A binder for this site on a DUF721 domain-containing protein from Candidatus Peregrinibacteria faces a mixed surface: glutamates that need polar partners lie among greasy side chains and exposed loop backbone. The structures and binding effects described here are model predictions, and experiments might show something different.

Target: MDSIRSLLPKVLRKRGLHAHAEASLVVHRSTLWIREQLPALAADIHVEKLQDATLIIRCKNSVAAQECQMLASKLKTYLEQECGITVKEVCIMRA

Starting antibody Fv: VH: QVQLVESGPGLVQPSQSLSITCTVSGFSLSSYPVHWVRQSPGKGLEWLGVIGSFGTTRYNAAFISRLSITKDNSKSQVFFKMNSLQPNDTAVYYCDRSERFENYIAYWGQGTLVTVSA VL: DVLMTQSPLSLPVSLGDQASISCRSSQTLLSDFGNNYLEWYLQKPGQSPKLLIYKASNRAYGVPDRFSGSGSGTDFTLKISRVEAEDLGVYYCFQSLGKSRTFGGGTKLEIK

The two are predicted to dock like this:
């Protein structure tokens, strides 16, 4: 059923590209920033997606989750001050 | 070409609500924040608020109780609503766009004059 | 609330002069990450404001290099090395750090 994906790309890709590209860029900027803040834990932390203005971060273990939770407020500040992005919430989840 | 055009009522009676529509072209509302700013002789330029590319809003604290900013990406329109207008709300109202992932305003609409009768 | 104070309110010059405009904020505009979120705009009569400088010292696209911004924290300066007729109008500083945004009261650059 991969033909459905090939039939939609140009029309939906242009509209989906704008929305998807913005969300993907926010995820990417957040990922790079977290890697800089927590280099030893980077492999255990996955910035998953931006959904309904909520940035979802999934952590493999409780140490990574605790460190991300302690940084959540600063990540929101970083996105707002440095990237011009206002997210409603940063949600830290355990894998 | 990037363009923002405000469409408002011109004249508003005291205590009534103001609605302004900002129609944009040359860019997608899903990719850029849109700001609202007004300019009056008494208070100069005042930032009112912003709606982000993902629909989150931030408002000037002085206006948050009576201001609502919404948008419809598919129509390329941003909607400004402010309640309980008084004569000192008479101003030129602008919708403005920032650059992607930046905090500064780079593109300004032409503005629409709104007069609140005394 | 962040208050933005510009001086002077009016700056009469002769063409070719250097001009200097000051902006002071009631709170630091230096972000937790080392950037100063201060902009300068020029508004010519009958026009919307136009961005000149962003992040204290960066010229916007198409802005001549006779415009320069400097400063950090709470004190900022816009300099015009040689004023031309097209530079006349009202200059506004603008803070863009954090949750709020604030314009200065304006400085009118005019011919003596």
């Amino acid at each position: 059923m991969d033909s459905i994906r090939s039939l939609l790309p140009k029309v939906l890709r242009k509209r989906g590209l704008h929305a998807h590209a913005e969300a993907s860029l926010v995820v990417h900027r957040s990922t790079l920033w977290i890697r800089e803040q927590l280099p030893a834990l980077a492999a255990d932390i996955h910035v998953e997606k931006l959904q309904d203005a909520t940035l979802i971060i999934r952590c493999k273990n409780s140490v990574a989750a605790q460190e991300c939770q302690m940084l959540a407020s600063k990540l929101k500040t970083y996105l707002e001050q440095e990237c011009g992005i206002t997210v409603k919430e940063v949600c830290i989840m355990r894998a | 070409q990037v363009q923002l055009v405000e469409s408002g009522p011109g004249l508003v009676q005291p205590s009534q609500s103001l609605s302004i529509t900002c129609t944009v072209s040359g860019f997608s509302l899903s990719s850029y924040p849109v700001h609202w700013v007004r300019q009056s002789p008494g208070k100069g330029l005042e930032w009112l608020g912003v709606i982000g590319s993902f629909g989150t809003t931030r408002y000037n604290a002085a206006f948050i109780s009576r201001l609502s900013i919404t948008k419809d990406n598919s129509k390329s329109q941003v909607f400004f609503k402010m309640n309980s207008l008084q004569p000192n709300d008479t101003a030129v109202y602008y919708c403005d766009r920032s650059e992607r992932f930046e905090n500064y305003i780079a593109y300004w609409g032409q503005g629409t004059l709104v007069t609140v009768s005394a | 609330d962040v208050l933005m104070t510009q001086s002077p309110l009016s700056l009469p010059v002769s063409l070719g002069d250097q001009a200097s405009i000051s902006c002071r904020s009631s709170q630091t505009l230096l972000s937790d990450f080392g950037n100063n979120y201060l902009e300068w705009y020029l508004q010519k009569p009958g026009q919307s404001p136009k961005l000149l400088i962003y992040k204290a010292s960066n010229r916007a696209y198409g802005v001549p290099d006779r415009f320069s911004g400097s400063g950090s924290g709470t004190d900022f300066t816009l300099k015009i090395s040689r004023v031309e007729a097209e530079d006349l109008g009202v200059y506004y500083c603008f803070q863009s750090l954090g949750k709020s945004r604030t314009f200065g009261g304006g400085t009118k650059l005019e011919i003596k």

Binder residues are marked HC (heavy chain) or LC (light chain), and unmarked residues belong to the target. Numbering runs sequentially along each chain.

## Round 1: Both CDR3 loops and CDR-L1

What happens with HC R100Y and E102N plus LC S31A and L97W? They are predicted to destabilize the complex. The replacements remove HC Arg100's salt bridge with Glu22 and LC Ser31's hydrogen bond to Glu82, but the variant cannot be placed reliably, so the cause stays open.

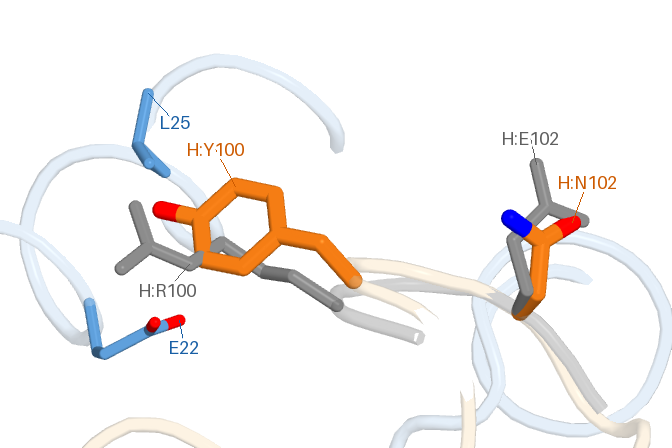
HC R100Y and E102N overlaid on the earlier pose near Glu22 and Leu25, with old side chains gray, new ones orange and target residues blue. These views use one predicted model apiece and draw its polar contacts as dashes; only those that persist from model to model count as bonds in the text.

## Round 2: CDR-H2 and the light chain

How do HC F54E and R58S fare with LC D32W and L97F? The predicted effect is destabilizing, with no dependable pose. HC Phe54 had lain against Glu22, Ala23, Val26 and Leu50, a largely greasy patch that probably suits a carboxylate poorly. HC Arg58's salt bridge with Glu80 also goes.

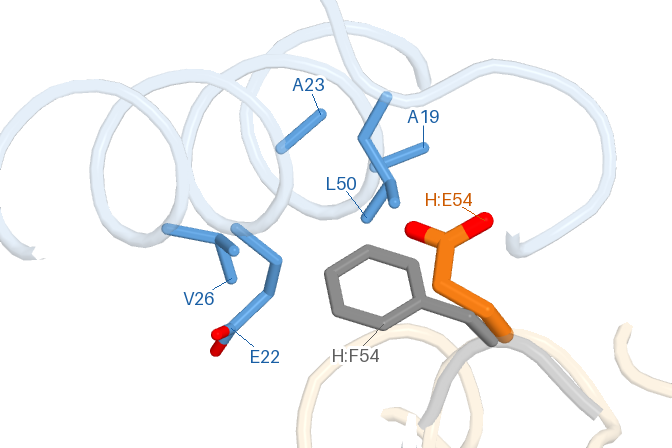
HC F54E overlaid on the earlier pose near Glu22, Ala23, Val26 and Leu50.

## Round 3: A shorter acid

Does HC E102D matter? It is predicted to destabilize the complex. HC Glu102 only grazes Cys83 and Gly84, and the variant has no reliable pose, so contacts do not explain the loss.

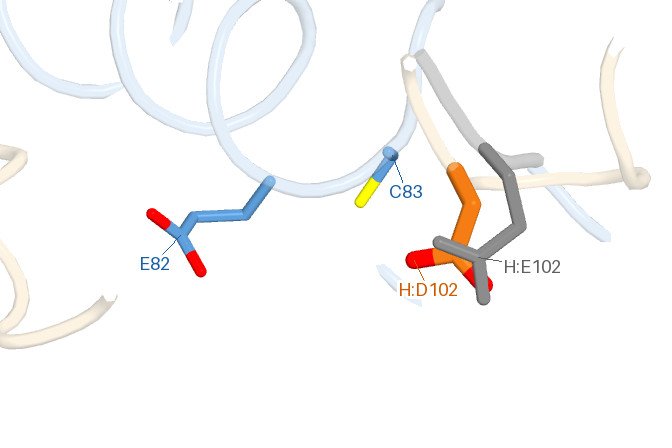
HC E102D near Glu82 and Cys83.

## Round 4: Methionines and a leucine

What follows from HC S31M, S53M, R100M and F101L? Together they are predicted to stabilize the complex, and all four carry forward.

HC Met31 reaches Ala21 and Leu25 as well as Glu22, and HC Met53 adds packing against Glu22. HC Met100 trades the Glu22 salt bridge for contact with Leu25, while HC Leu101 keeps Ile85 but leaves Leu25. HC Glu102 gains a backbone-to-backbone hydrogen bond with Cys83, and HC Thr56 loses its bond to Thr86. Flexible nonpolar side chains may suit this helix face, though no single replacement can take the credit.

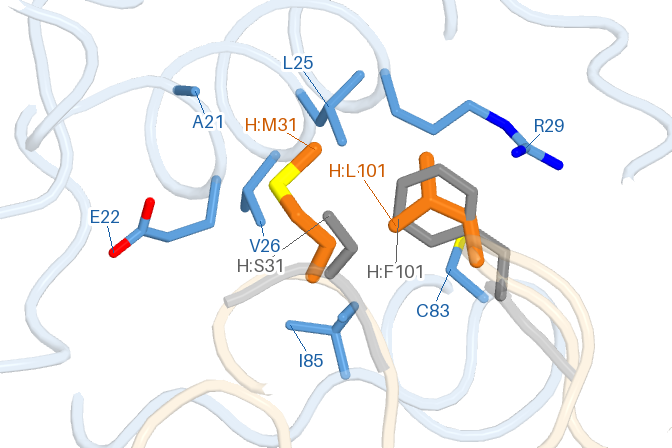
HC F101L and S31M near Ala21, Glu22, Leu25 and Ile85.

## Round 5: Exchanging aromatic and basic residues

What about HC F54I, R97H and L101F with LC S31R? Strong destabilization is predicted, and the pose is uncertain. The set alters the packing on Val26, Leu50 and Ile85 and replaces the hydroxyl bonded to Glu82; any of these could contribute.

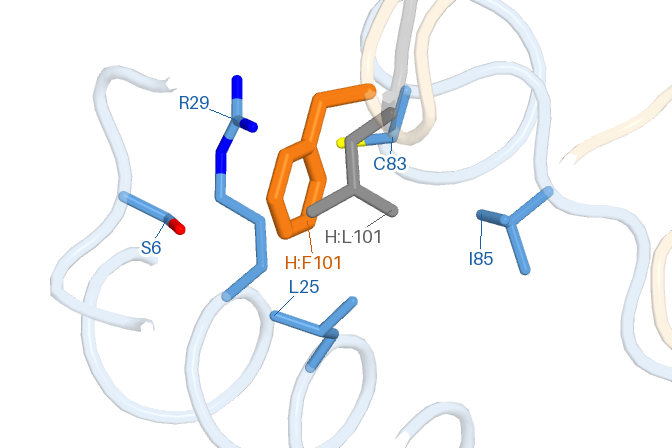
HC L101F overlaid on the earlier pose near Leu25, Arg29 and Ile85.

## Round 6: CDR-H2 and the ends of CDR-H3

How does the design respond to HC R58L, R97K, E99D and Y107H? The complex is predicted to be greatly destabilized, without a trustworthy pose. Of the old residues, only HC Arg58 has a substantial target contact. Leucine offers Glu80 no polar partner, although the other replacements could disturb CDR-H3's shape.

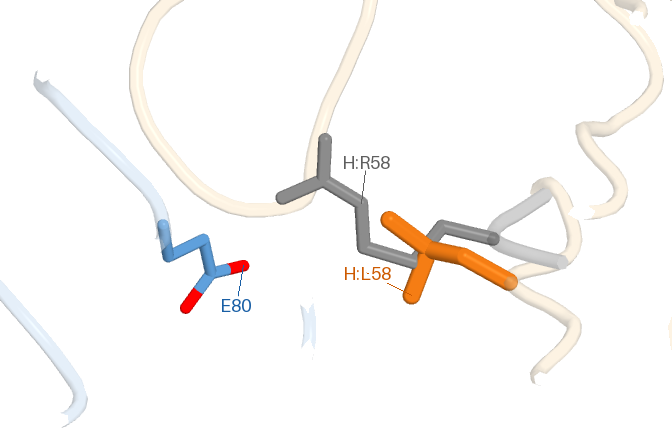
HC R58L near Glu80.

## Round 7: An amide in CDR-H3

What does HC N103A do? Predicted stability is essentially unchanged, and the replacement is not kept. HC Asn103 hydrogen-bonds to the backbone of Glu80, Gln81 and Gly84, which alanine merely brushes. Those bonds may do little more than repay the cost of displacing water.

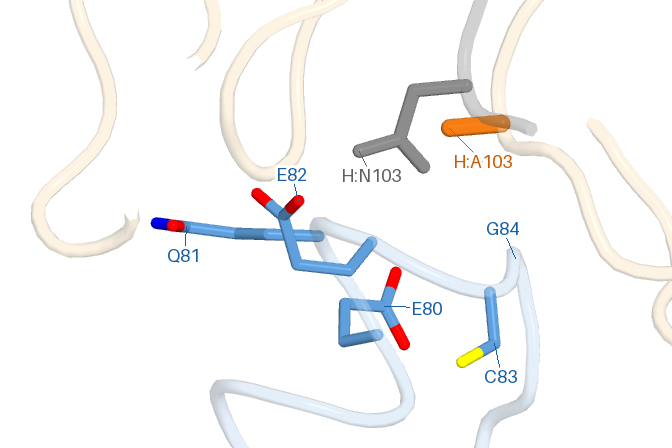
HC N103A near Glu80, Gln81 and Gly84.

## Round 8: An amide in CDR-L1

And LC N35Y? This replacement is predicted to destabilize the complex severely. LC Asn35 hydrogen-bonds to Glu82, alongside LC Ser31 and LC Tyr37. The new pose is unreliable, but a long ring probably cannot reproduce the short amide's bonding geometry.

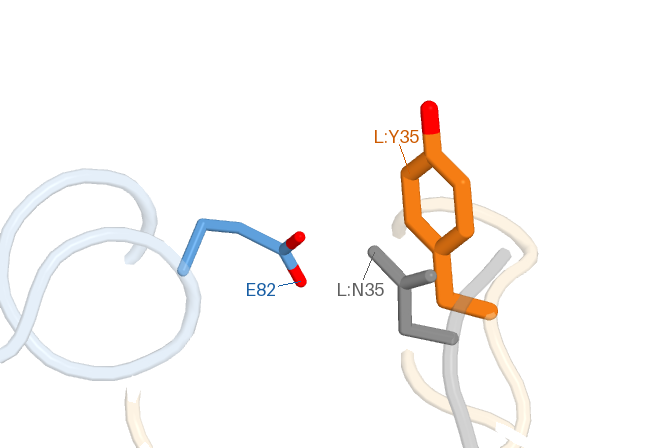
LC N35Y near Glu82.

## Round 9: The edge of the interface

Does HC Y107E shift the balance? It is predicted to leave stability about level and is not adopted. The tyrosine hardly reaches Asp2 and the glutamate has no lasting contact, suggesting that this position contributes little.

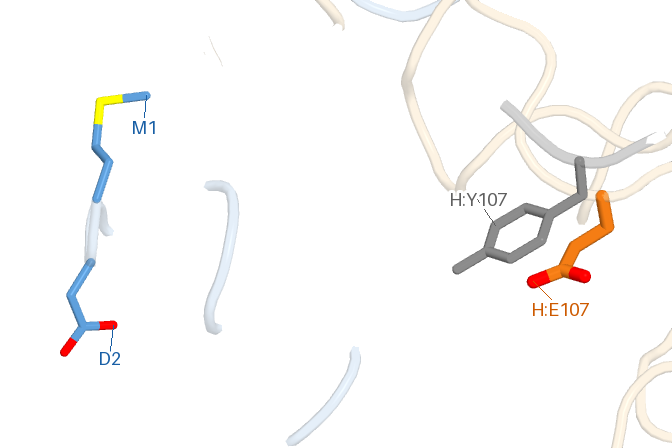
HC Y107E near Met1 and Asp2.

## Round 10: A charge in CDR-H1

What comes of HC S30D? Little change in stability is predicted, and the serine stays. Where serine grazes Glu22, aspartate packs against it and brings like charges together, while HC Met31 and HC Met100 lose Leu25. These contacts do not explain why the replacement is tolerated.

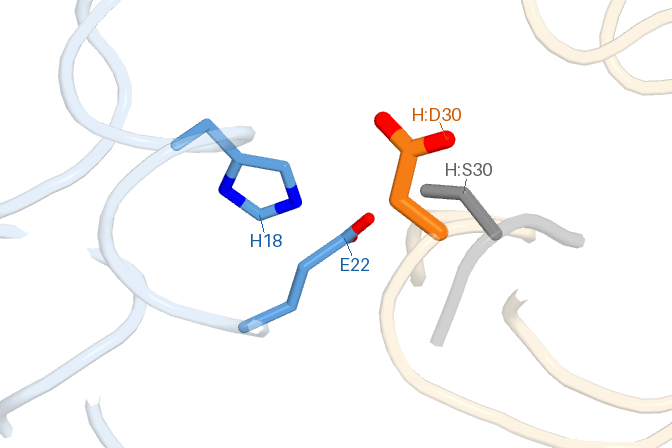
HC S30D near His18 and Glu22.

## Round 11: A different hydroxyl

Can LC S31Y keep pace? The prediction is a sharply destabilized complex with no settled pose. Tyrosine retains a hydroxyl but carries it much farther out, probably beyond the spot from which serine bonds to Glu82.

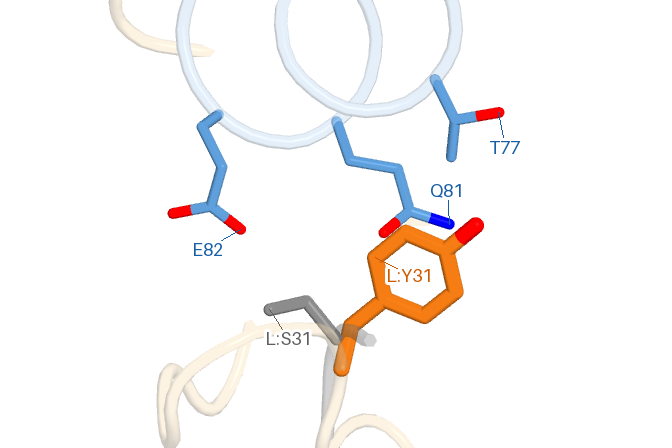
LC S31Y overlaid on the earlier pose near Thr77, Gln81 and Glu82.

## Round 12: Charges and a ring

How do HC M31D, E99D and M100R combine with LC L97Y? They are predicted to destabilize the complex heavily. Two methionines that cover Leu25 become charged, and a ring replaces the leucine against Gln81. Lost nonpolar packing is a plausible cause, but there is no firm pose to support it.

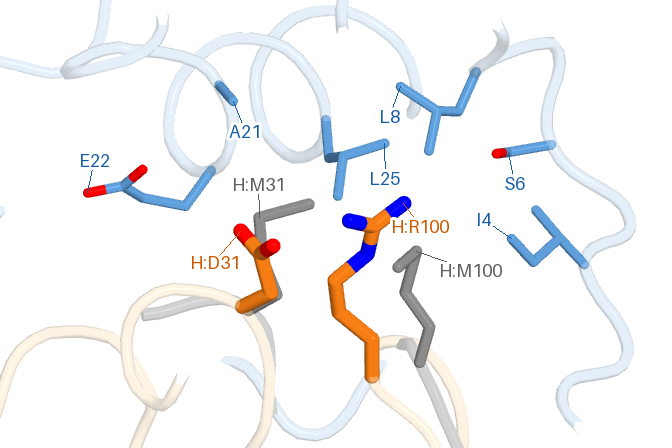
HC M100R and M31D overlaid on the earlier pose near Ala21, Glu22 and Leu25.

## Round 13: Two tyrosines in CDR-H2

What do HC G52Y and R58Y bring? The pair is predicted to stabilize the complex and joins the best design so far.

HC Tyr52 lies against Gly84 and Thr86, where glycine had no steady contact. HC Tyr58 replaces the Glu80 salt bridge with a hydrogen bond and packing, suggesting that a neutral donor can serve here. The pose shifts: HC Phe54 leaves Val26 and gains Ala53, and HC Met31 and HC Met100 leave Leu25. Neither tyrosine is tested alone.

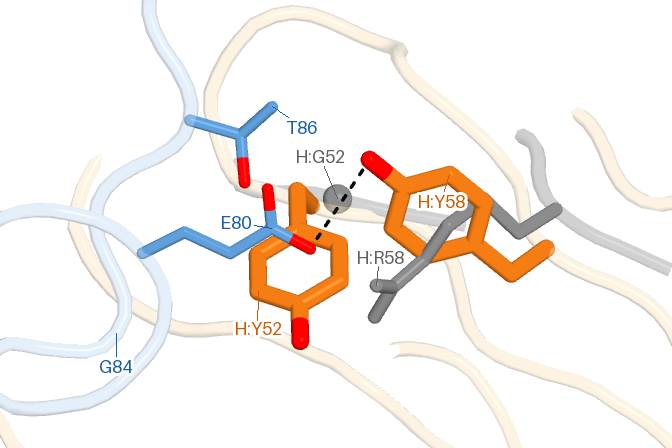
HC R58Y and G52Y near Glu80, Gly84 and Thr86.

## Round 14: Both sides of the interface

What results from HC Y52F and E102D with LC S31K and F33I? A large destabilization is predicted, in a different pose. LC Phe33 had packed against Lys74, Thr77, Tyr78 and Glu82, whereas isoleucine only skims Lys74. LC Lys31 lacks the Glu82 hydrogen bond, HC Asp102 approaches the like-charged Glu36, and HC Phe52 sits along Gln81 to Gly84. Losing the CDR-L1 contacts may let the binder slip.

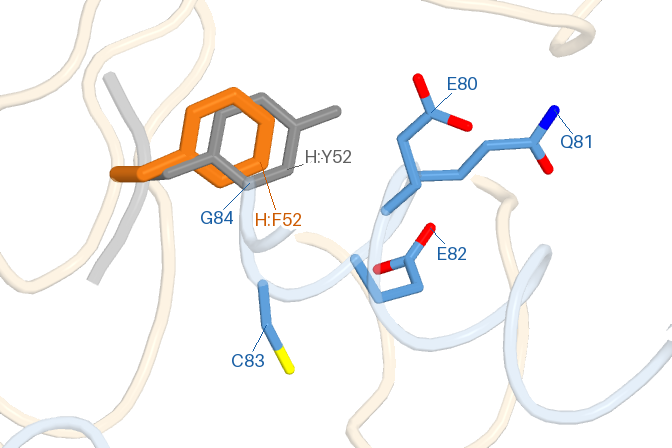
HC Y52F near Glu80 to Gly84, with the old binder overlaid on the new pose.

## Round 15: Polar side chains in four loops

Where do HC S30T, M53Q and L101R with LC N35Y lead? They are predicted to destabilize the complex. HC Thr30 grazes Glu22, HC Gln53 bonds to the Gly84 backbone and HC Arg101 meets Leu25, but the latter two give up packing on Ile85. LC Tyr35 touches Glu82 without hydrogen-bonding, and LC Ser31 loses its bond there too. A new salt bridge from LC Lys55 to Glu82 apparently does not compensate.

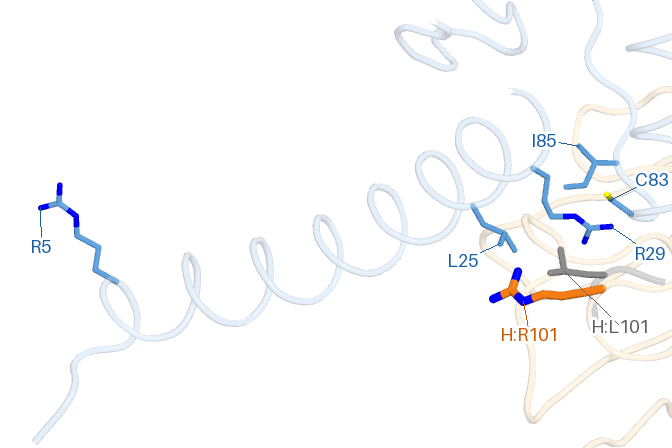
HC L101R near Leu25, Arg29 and Ile85.

## Round 16: A smaller residue in CDR-H1

What is the effect of HC Y32S? It is predicted to stabilize the complex and is kept. Neither residue has a steady target contact, and HC Asn103 loses its bond to the Gln81 backbone, so contacts do not explain the gain. An indirect effect on loop shape is possible.

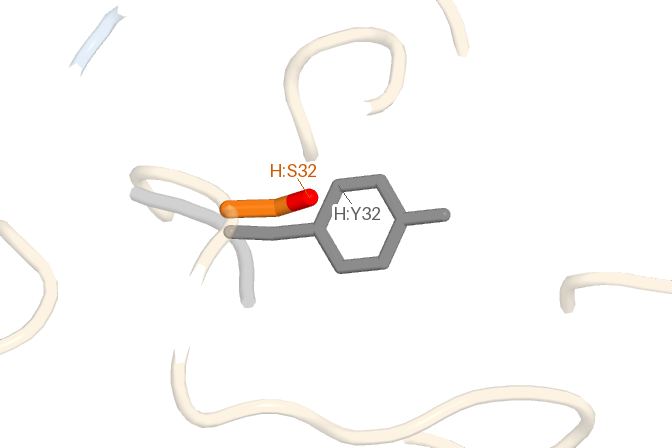
HC Y32S, with no target residue close enough to draw.

## What this target wants

The best design overall carries HC S31M, Y32S, G52Y, S53M, R58Y, R100M and F101L, with the light chain unchanged. Its complex is confidently modelled and predicted to be far more stable than the starting one.

Final sequence: VH: QVQLVESGPGLVQPSQSLSITCTVSGFSLSMSPVHWVRQSPGKGLEWLGVIYMFGTTYYNAAFISRLSITKDNSKSQVFFKMNSLQPNDTAVYYCDRSEMLENYIAYWGQGTLVTVSA VL: DVLMTQSPLSLPVSLGDQASISCRSSQTLLSDFGNNYLEWYLQKPGQSPKLLIYKASNRAYGVPDRFSGSGSGTDFTLKISRVEAEDLGVYYCFQSLGKSRTFGGGTKLEIK

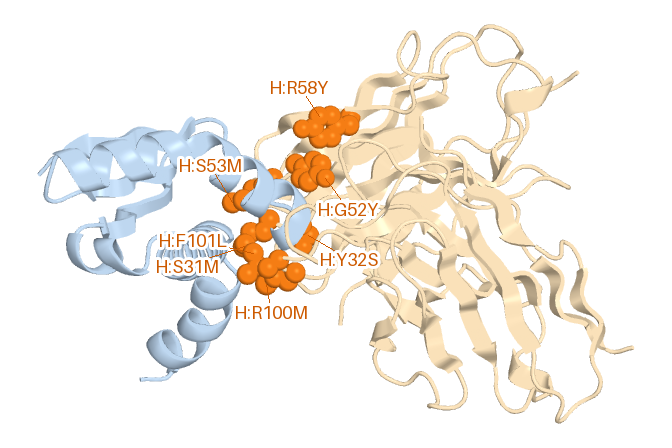
The final complex, with the target pale blue, the binder pale orange and side chains that differ from the start as orange spheres.

The predictions favor compact hydrogen-bond donors at LC Ser31 and LC Asn35, which join LC Tyr37 around Glu82. Beside them, LC Phe33 supplies a ring against Trp33, Lys74, Thr77 and Tyr78, and LC Leu97 packs on Gln81.

On the heavy chain, they favor aromatic side chains in CDR-H2: HC Tyr52 over Gly84 and Thr86, HC Phe54 against Leu50 and Ala53, and HC Tyr58 bonded to Glu80. Nonpolar HC Met31 and HC Leu101 cover Ile85, with the leucine also reaching Leu25. Glu22 takes hydrogen bonds from HC Ser28 and HC Ser30 and appears not to need a salt bridge. A serine is preferred to tyrosine at HC 32.

The clearest things to avoid are tyrosine at LC 31 or LC 35 and aspartate at HC 102, each predicted to destabilize the complex on its own. Rings at LC 97, charges on the nonpolar contacts, and side chains at HC 58 that cannot reach and bond to Glu80 also look unfavorable, though that evidence comes only from combined replacements.